Scientist: The target is leucyl aminopeptidase from Candidatus Brocadiales, possibly just one domain of it: MFGLLYQALVLNYALAVYSVFVTLSRYMQYSETDAIAIIERFKKRPIIDLDTLFNRGIVPVYKDVAGETAGAILALNPENPWWLTWVIKITFKSTLGKWTGKKFITPFYKEKKGYGINLFNSRNFPQYFKFDTYIKNAYVDGKPSLALDYRPYHLCTIGLVDEVRKIKDGQCLGRAYYIFPWRRQAWFVGYFVLCNLGKDFTS

The starting minibinder has 75 residues: DDVDDDDFDDLTPEEEFEAFILWLLYYYYVTRRLGPEAPDPDADDDPDAPYYLRPAFVRRFRRLLLAYLRAKRAA

The predicted pose of the binder on its target:
Amino acid sequence: MFGLLYQALVLNYALAVYSVFVTLSRYMQYSETDAIAIIERFKKRPIIDLDTLFNRGIVPVYKDVAGETAGAILALNPENPWWLTWVIKITFKSTLGKWTGKKFITPFYKEKKGYGINLFNSRNFPQYFKFDTYIKNAYVDGKPSLALDYRPYHLCTIGLVDEVRKIKDGQCLGRAYYIFPWRRQAWFVGYFVLCNLGKDFTS
Amino acid sequence: DDVDDDDFDDLTPEEEFEAFILWLLYYYYVTRRLGPEAPDPDADDDPDAPYYLRPAFVRRFRRLLLAYLRAKRAA
């Protein structure tokens, strides 16, 4: 009697732990496989198509990007100087492992900034390059966008500002800019995409 | 302040890369002396932004960069 009860309790505990693990993997809005497929389609788009999609996009609210996203670098500005392409590749593709997306940690509102961090495929530095999030008018058309502002945090990103818009539920496009002290305007670097992987909110 | 935006219109890619490296070094040295400001969303509501993000900080760098480029080109 007691042996059967003990074995039932142990089995029920193991099933509960397994159930929690399975449930956590189901809270993503896009699976990694689905996100990869979406991203691969965006990688094929020429910069003119990305311009059209971005210009039609709307400013996301926090719930549109909350938690972890999968991302990839898309078309770059063909007028980038050769050294800038090198800096991008070193920063996001080699030294810390491959850039895999962004995590939006705290909410943002009209009058209050949030923050987030970039995600890397790295054992030692899986999360790096912090940014503030706030709403501002985009450089490209003066309409609202979500700004990702890296300038306060890290030496290698002191000129980096991204502008993000929602183009479809769970999908955002971003325009990356570098602000150089010797230029009048923020320099457009290229596009990236974010696919929301979903996040279970405990509160 | 005689540095005009037009003074930088003719940078070669190599000169622009040098300017980028010098900007990172200049920023590092100044912020190291002042210390990095802790990220705080509520602190960003303060109209008194840190010295190293203000236009005067950028104008000083532009002046130094222009002097450097002129000295290098003259050599």

Where does it sit?

Colleague: Its first helix lies against a largely hydrophobic target patch, including W83, L155, I158 and F180 to W182, with R183 and R184 alongside. Every residue we discuss above position 75 is the target's; the rest are the binder's. Structures and binding outcomes alike are computed, with no measurements behind them.

Scientist: Take Y28R with P39G. Y28, in the first helix, grazes L155, while loop residue P39 has no lasting contact. What is the predicted effect?

Colleague: Improvement. This mutant becomes the parent, the design that later mutations build on. R28 rests against L155, and P13 and E14 reach W82, although V58 leaves P181. Arginine's long aliphatic stem may suit the leucine, but neither mutation is tested alone.

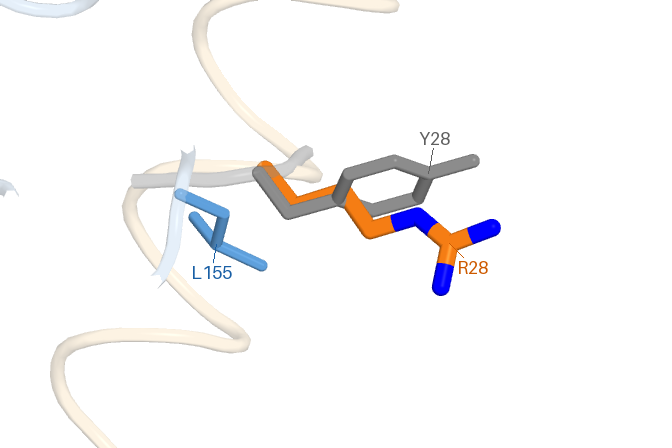
Y28R beside target L155, with the old side chain gray, the new one orange and target residues blue. In every panel, a dashed line is a polar contact in that particular model; only those that persist from model to model count as bonds in the text.

Scientist: Consider E16Y, F20V and F61L. E16 touches W83, hydrogen-bonds to W182 and salt-bridges R183. F20 nestles among W83, Y178, F180 and W182, and F61, in the second helix, meets P181 and W182. Tighter, looser or the same?

Colleague: Far looser, by prediction, and no reliable pose emerges. Removing a charge pair while shrinking two aromatics plausibly costs too much.

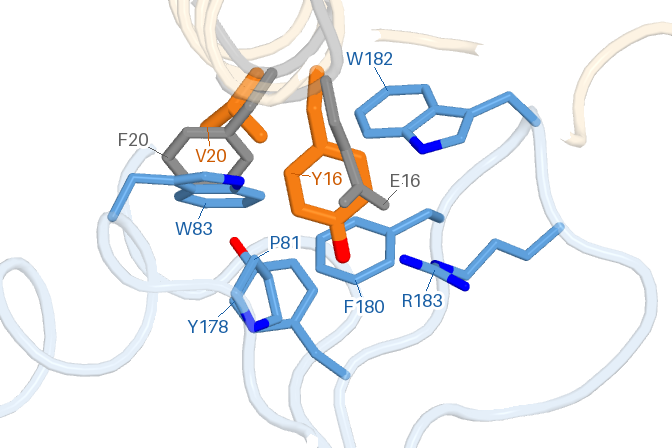
E16Y and F20V laid onto the parent's pose, near target W83, Y178, F180, W182 and R183.

Scientist: If the parent acquires E16K and F17D, replacing R183's partner and a ring lying against W83, which way does binding move?

Colleague: Sharply downward, the prediction says, with no dependable placement. Lysine may repel R183, and aspartate is a poor match for a tryptophan face.

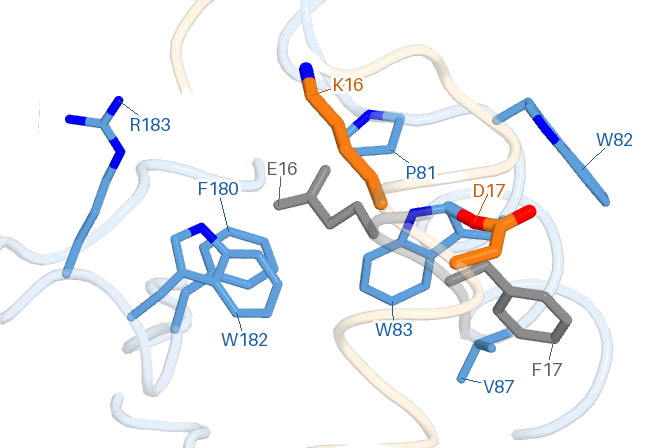
E16K and F17D near target W82, W83, W182 and R183.

Scientist: E16N neutralizes that same glutamate, and L24V shortens a helix residue touching L155. A better or worse binder?

Colleague: A much worse one, as modelled. N16 keeps W83 and the W182 hydrogen bond, and V24 still meets L155. The R183 salt bridge disappears, a likely cost, and E14 lets go of W82.

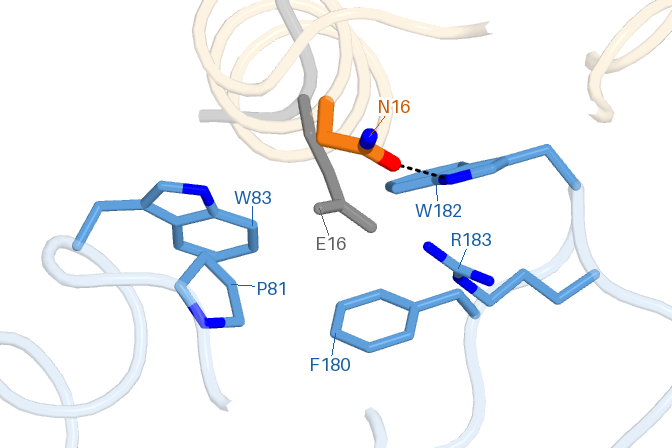
E16N near target W83, W182 and R183.

Scientist: D4S and D44E both fall in loops, where D4 has no stable partner and D44 brushes K113. What direction does binding take?

Colleague: No appreciable change is predicted, so the parent stays. S4 remains free, E44 makes a backbone hydrogen bond with K113, and Y51 picks up F180. Those additions apparently count for little.

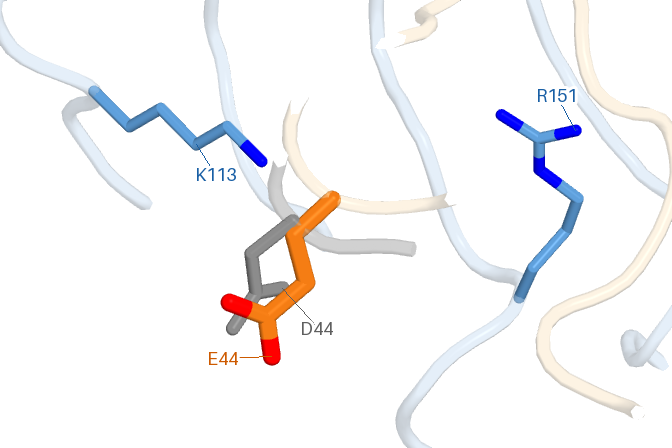
D44E near target K113 and R151.

Scientist: Now L11I, Y51G and R62L. L11 leans on W182. Loop residue Y51 touches I179 and P181 and hydrogen-bonds to the I179 and F180 backbone, while R62, in the second helix, bonds to P181's backbone. A verdict on the prediction?

Colleague: Improvement, and all three carry forward. I11 only skims W182, and G51 skims R151 and I158, but L62 covers both P181 and W182. Its hydrophobic fit, or glycine's flexibility, may outweigh the lost hydrogen bonds.

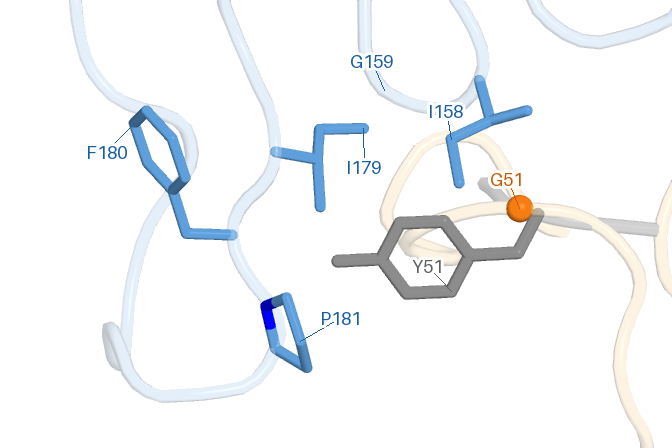
Y51G near target I158, I179, F180 and P181.

Scientist: What is the verdict on F20L with P47M? F20 occupies the target's aromatic cluster, and loop residue P47 has a backbone hydrogen bond with Y139.

Colleague: Predicted binding is far looser. L20 retains W83, F180 and W182 but misses Y178, and M47 holds nothing steadily. The cluster may need a full ring, though the loop change could also matter.

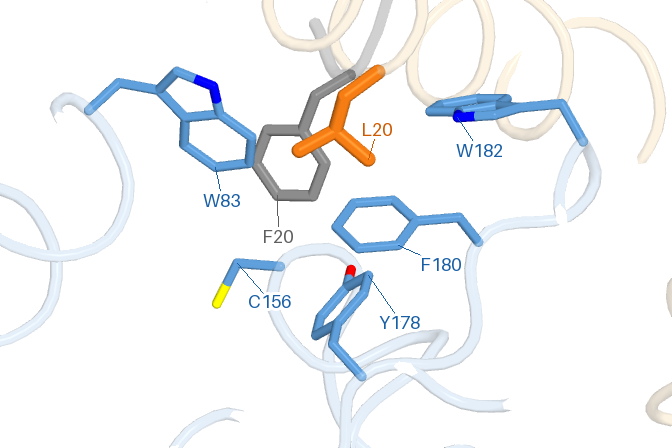
F20L among target W83, Y178, F180 and W182.

Scientist: Suppose the parent takes E16D and Y27D, shortening R183's partner and replacing a helix ring that covers L155 and I158. Where does binding go?

Colleague: Steeply downward, in the prediction. D16 keeps the salt bridge and hydrogen bond but no longer packs against the tryptophans, and D27 hardly reaches L155. The binder shifts, and P13 and E14 lose hydrogen bonds. A carboxylate probably suits that hydrophobic patch poorly.

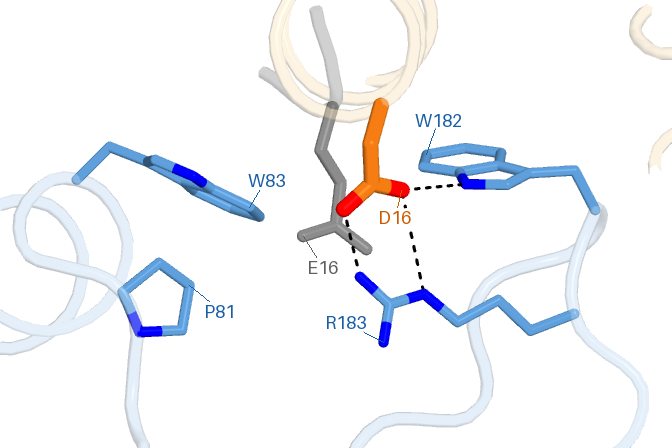
E16D near target W83, W182 and R183.

Scientist: Do F8N and E14L make a better or worse binder? Loop residue F8 rests on W182, and E14 hydrogen-bonds to W82.

Colleague: A worse one is expected. N8 disengages, L14 only grazes W82, and D9 loses its salt bridge with R184. The phenyl ring may help hold that loop in place.

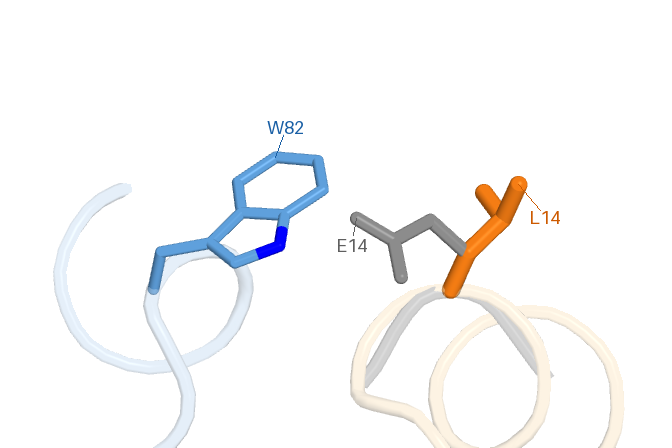
E14L beside target W82.

Scientist: Give the direction for E16K, L24I and Y52F. E16 pairs with R183, L24 now contacts L155, C156 and I158, and loop residue Y52 lies against R151 and P152.

Colleague: Downward: computed binding deteriorates greatly, and the pose is uncertain. Charge reversal beside R183 is the likeliest cause, since the other swaps are conservative.

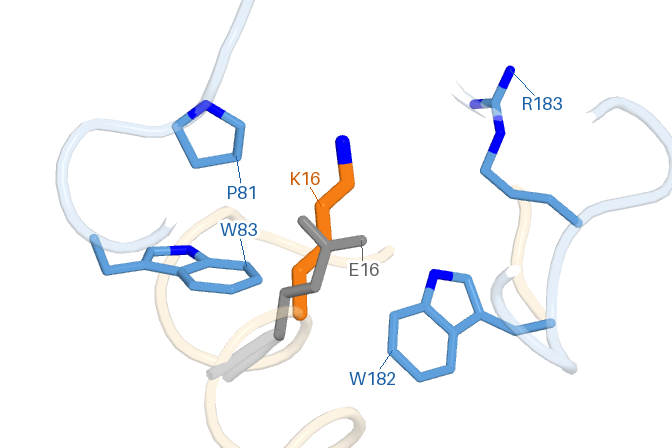
E16K near target P81, W83, W182 and R183.

Scientist: F8Y adds a hydroxyl to the ring on W182, and E16L makes R183's partner nonpolar. In brief, the consequence?

Colleague: A large predicted decline, without a trustworthy pose. Leucine can supply neither glutamate's hydrogen bond nor its salt bridge, which may explain it.

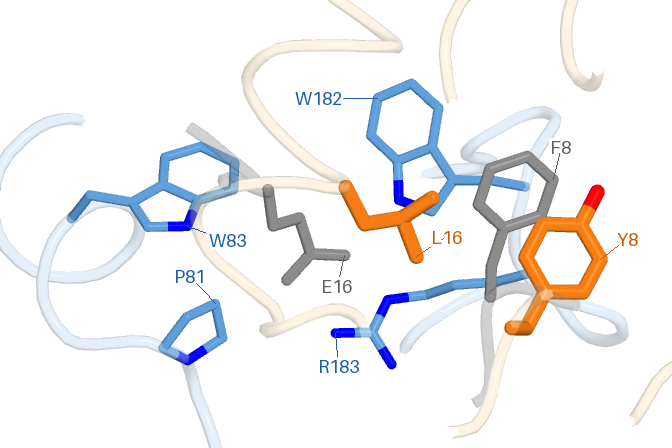
E16L and F8Y laid onto the parent's pose, with target W83, W182 and R183.

Scientist: And E16P with D44E, changing the glutamate at W182 and R183 and the aspartate grazing K113? Tighter, looser or the same?

Colleague: Much looser, as computed, with no convincing placement. D44E appeared tolerated earlier, so suspicion falls on proline, which removes the carboxylate and may distort the helix.

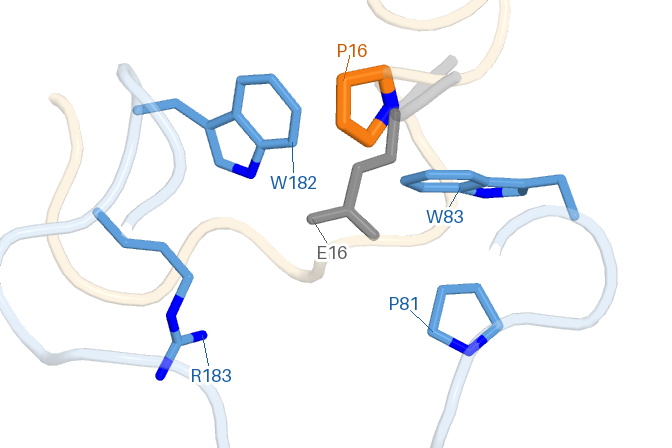
E16P near target W83, W182 and R183.

Scientist: Imagine F8Y with A49V. F8 sits on W182, and loop residue A49 has a backbone hydrogen bond with R151. Which way would binding move?

Colleague: Downward, by prediction. Y8 still meets W182, whereas V49 loses the bond and scarcely touches R151. A branched side chain may hinder the loop, although the added hydroxyl could share the blame.

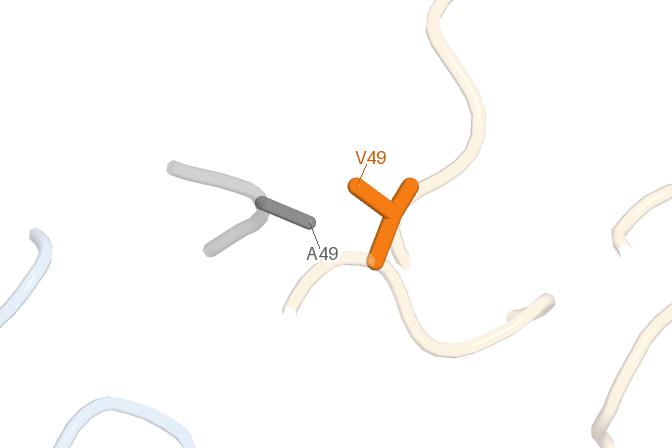
A49V, with the parent laid onto the mutant's pose and no target residue close enough to draw.

Scientist: F8M replaces that ring on W182, and G51S adds a side chain where glycine skims R151 and I158. Better or worse?

Colleague: Far worse, as modelled. M8 stays on W182, but S51 has no lasting contact, the binder shifts, and L65 leaves W182. The ring may matter, or this version of the loop may prefer glycine.

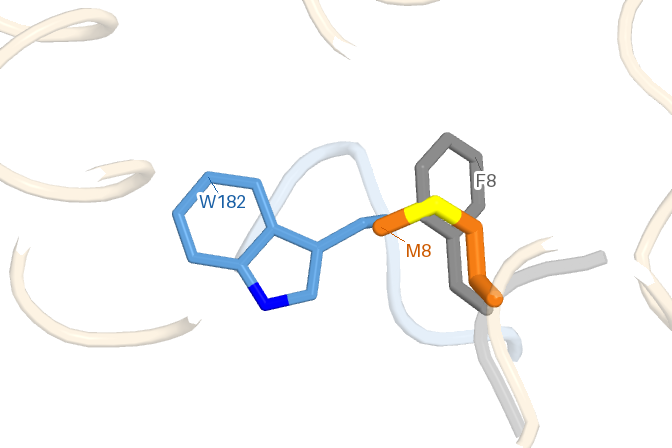
F8M beside target W182.

Scientist: What direction for D9L, E16D and L62R? D9 and E16 salt-bridge R184 and R183 respectively, and L62 covers P181 and W182.

Colleague: Downward: predicted binding weakens. L9 loses R184, though D5 takes over that pairing and Y52 bonds to D149. D16 keeps R183 and hydrogen-bonds to W83 and W182, while R62 regains P181's backbone. Neither packs against W182, which may be the cost.

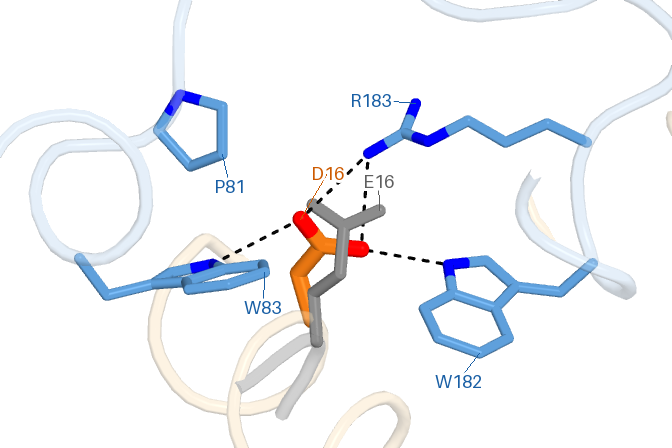
E16D near target P81, W83, W182 and R183.

Scientist: G39Y and D44P are loop mutations. G39 has no regular partner, and D44 brushes K113. The predicted consequence?

Colleague: Improvement, making this the new parent. Y39 finds no steady contact, and P44 only grazes K113 and R151, so the contacts don't explain the gain. A stiffer loop is one possibility.

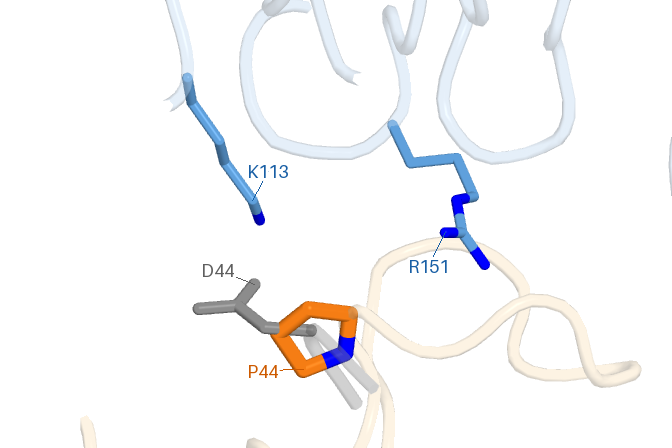
D44P near target K113 and R151.

Scientist: Your verdict on P47D with A49G? P47 now lightly touches R151 and I179, and A49 has its backbone bond with R151.

Colleague: About the same predicted binding, so neither is kept. D47 brushes Y139 and R151, and G49 only skims R151. That backbone bond seems dispensable here, so its loss alone may not explain the A49V mutant.

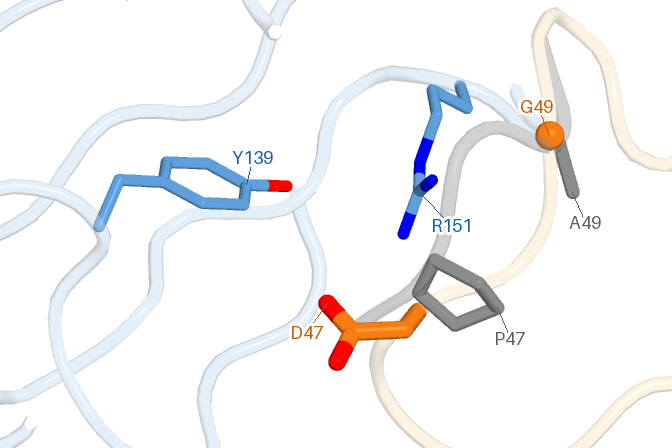
P47D and A49G near target Y139 and R151.

Scientist: If the parent gains F17W and R28Y, where F17 lies on W83 and R28 on L155, where does binding head?

Colleague: Far downward, according to the prediction. Both new residues keep those partners, but the pose moves, P13 and E14 lose W82, and Y27 loses L155. The bulkier indole may displace the helix, and undoing Y28R may contribute.

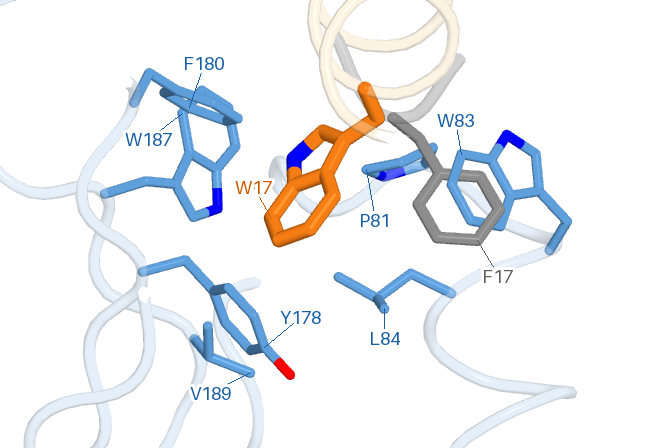
F17W near target W83, L84, Y178 and F180, with the parent laid onto the mutant's pose.

Scientist: Which design is best overall?

Colleague: The one carrying L11I, Y28R, P39Y, D44P, Y51G and R62L, predicted to bind far better than the start: DDVDDDDFDDITPEEEFEAFILWLLYYRYVTRRLGPEAYDPDAPDDPDAPGYLRPAFVRRFLRLLLAYLRAKRAA

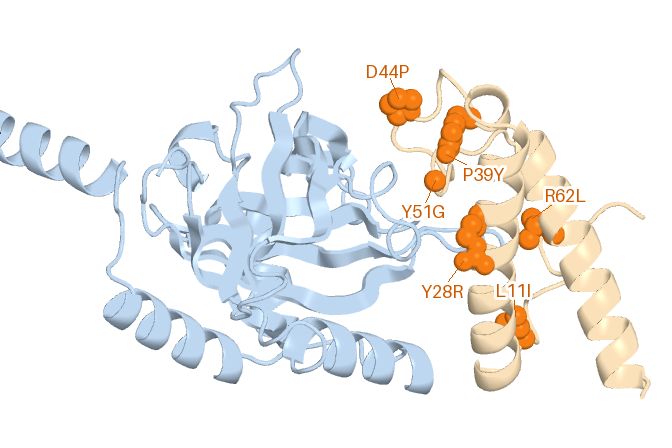
The final complex, with the target pale blue, the binder pale orange and side chains that differ from the start as orange spheres.

Scientist: So what does this target want from a binder?

Colleague: The mutations come in groups, so individual preferences are inferences. The predictions most consistently favor glutamate at 16, which combines tryptophan packing, a hydrogen bond to W182 and a salt bridge with R183. They also favor phenylalanines at 17 and 20 against W83 and its aromatic neighbors, with W23, L24 and Y27 covering the L155 and I158 patch. Hydrophobic F8, F61, L62 and L65 surround W182, while acidic D9 and E14 engage R184 and W82.

Loop positions 4, 44 and 47 look more tolerant. The predictions argue against replacing E16, shrinking F20, enlarging F17, or putting aspartate where a ring covers the target's hydrophobic surface.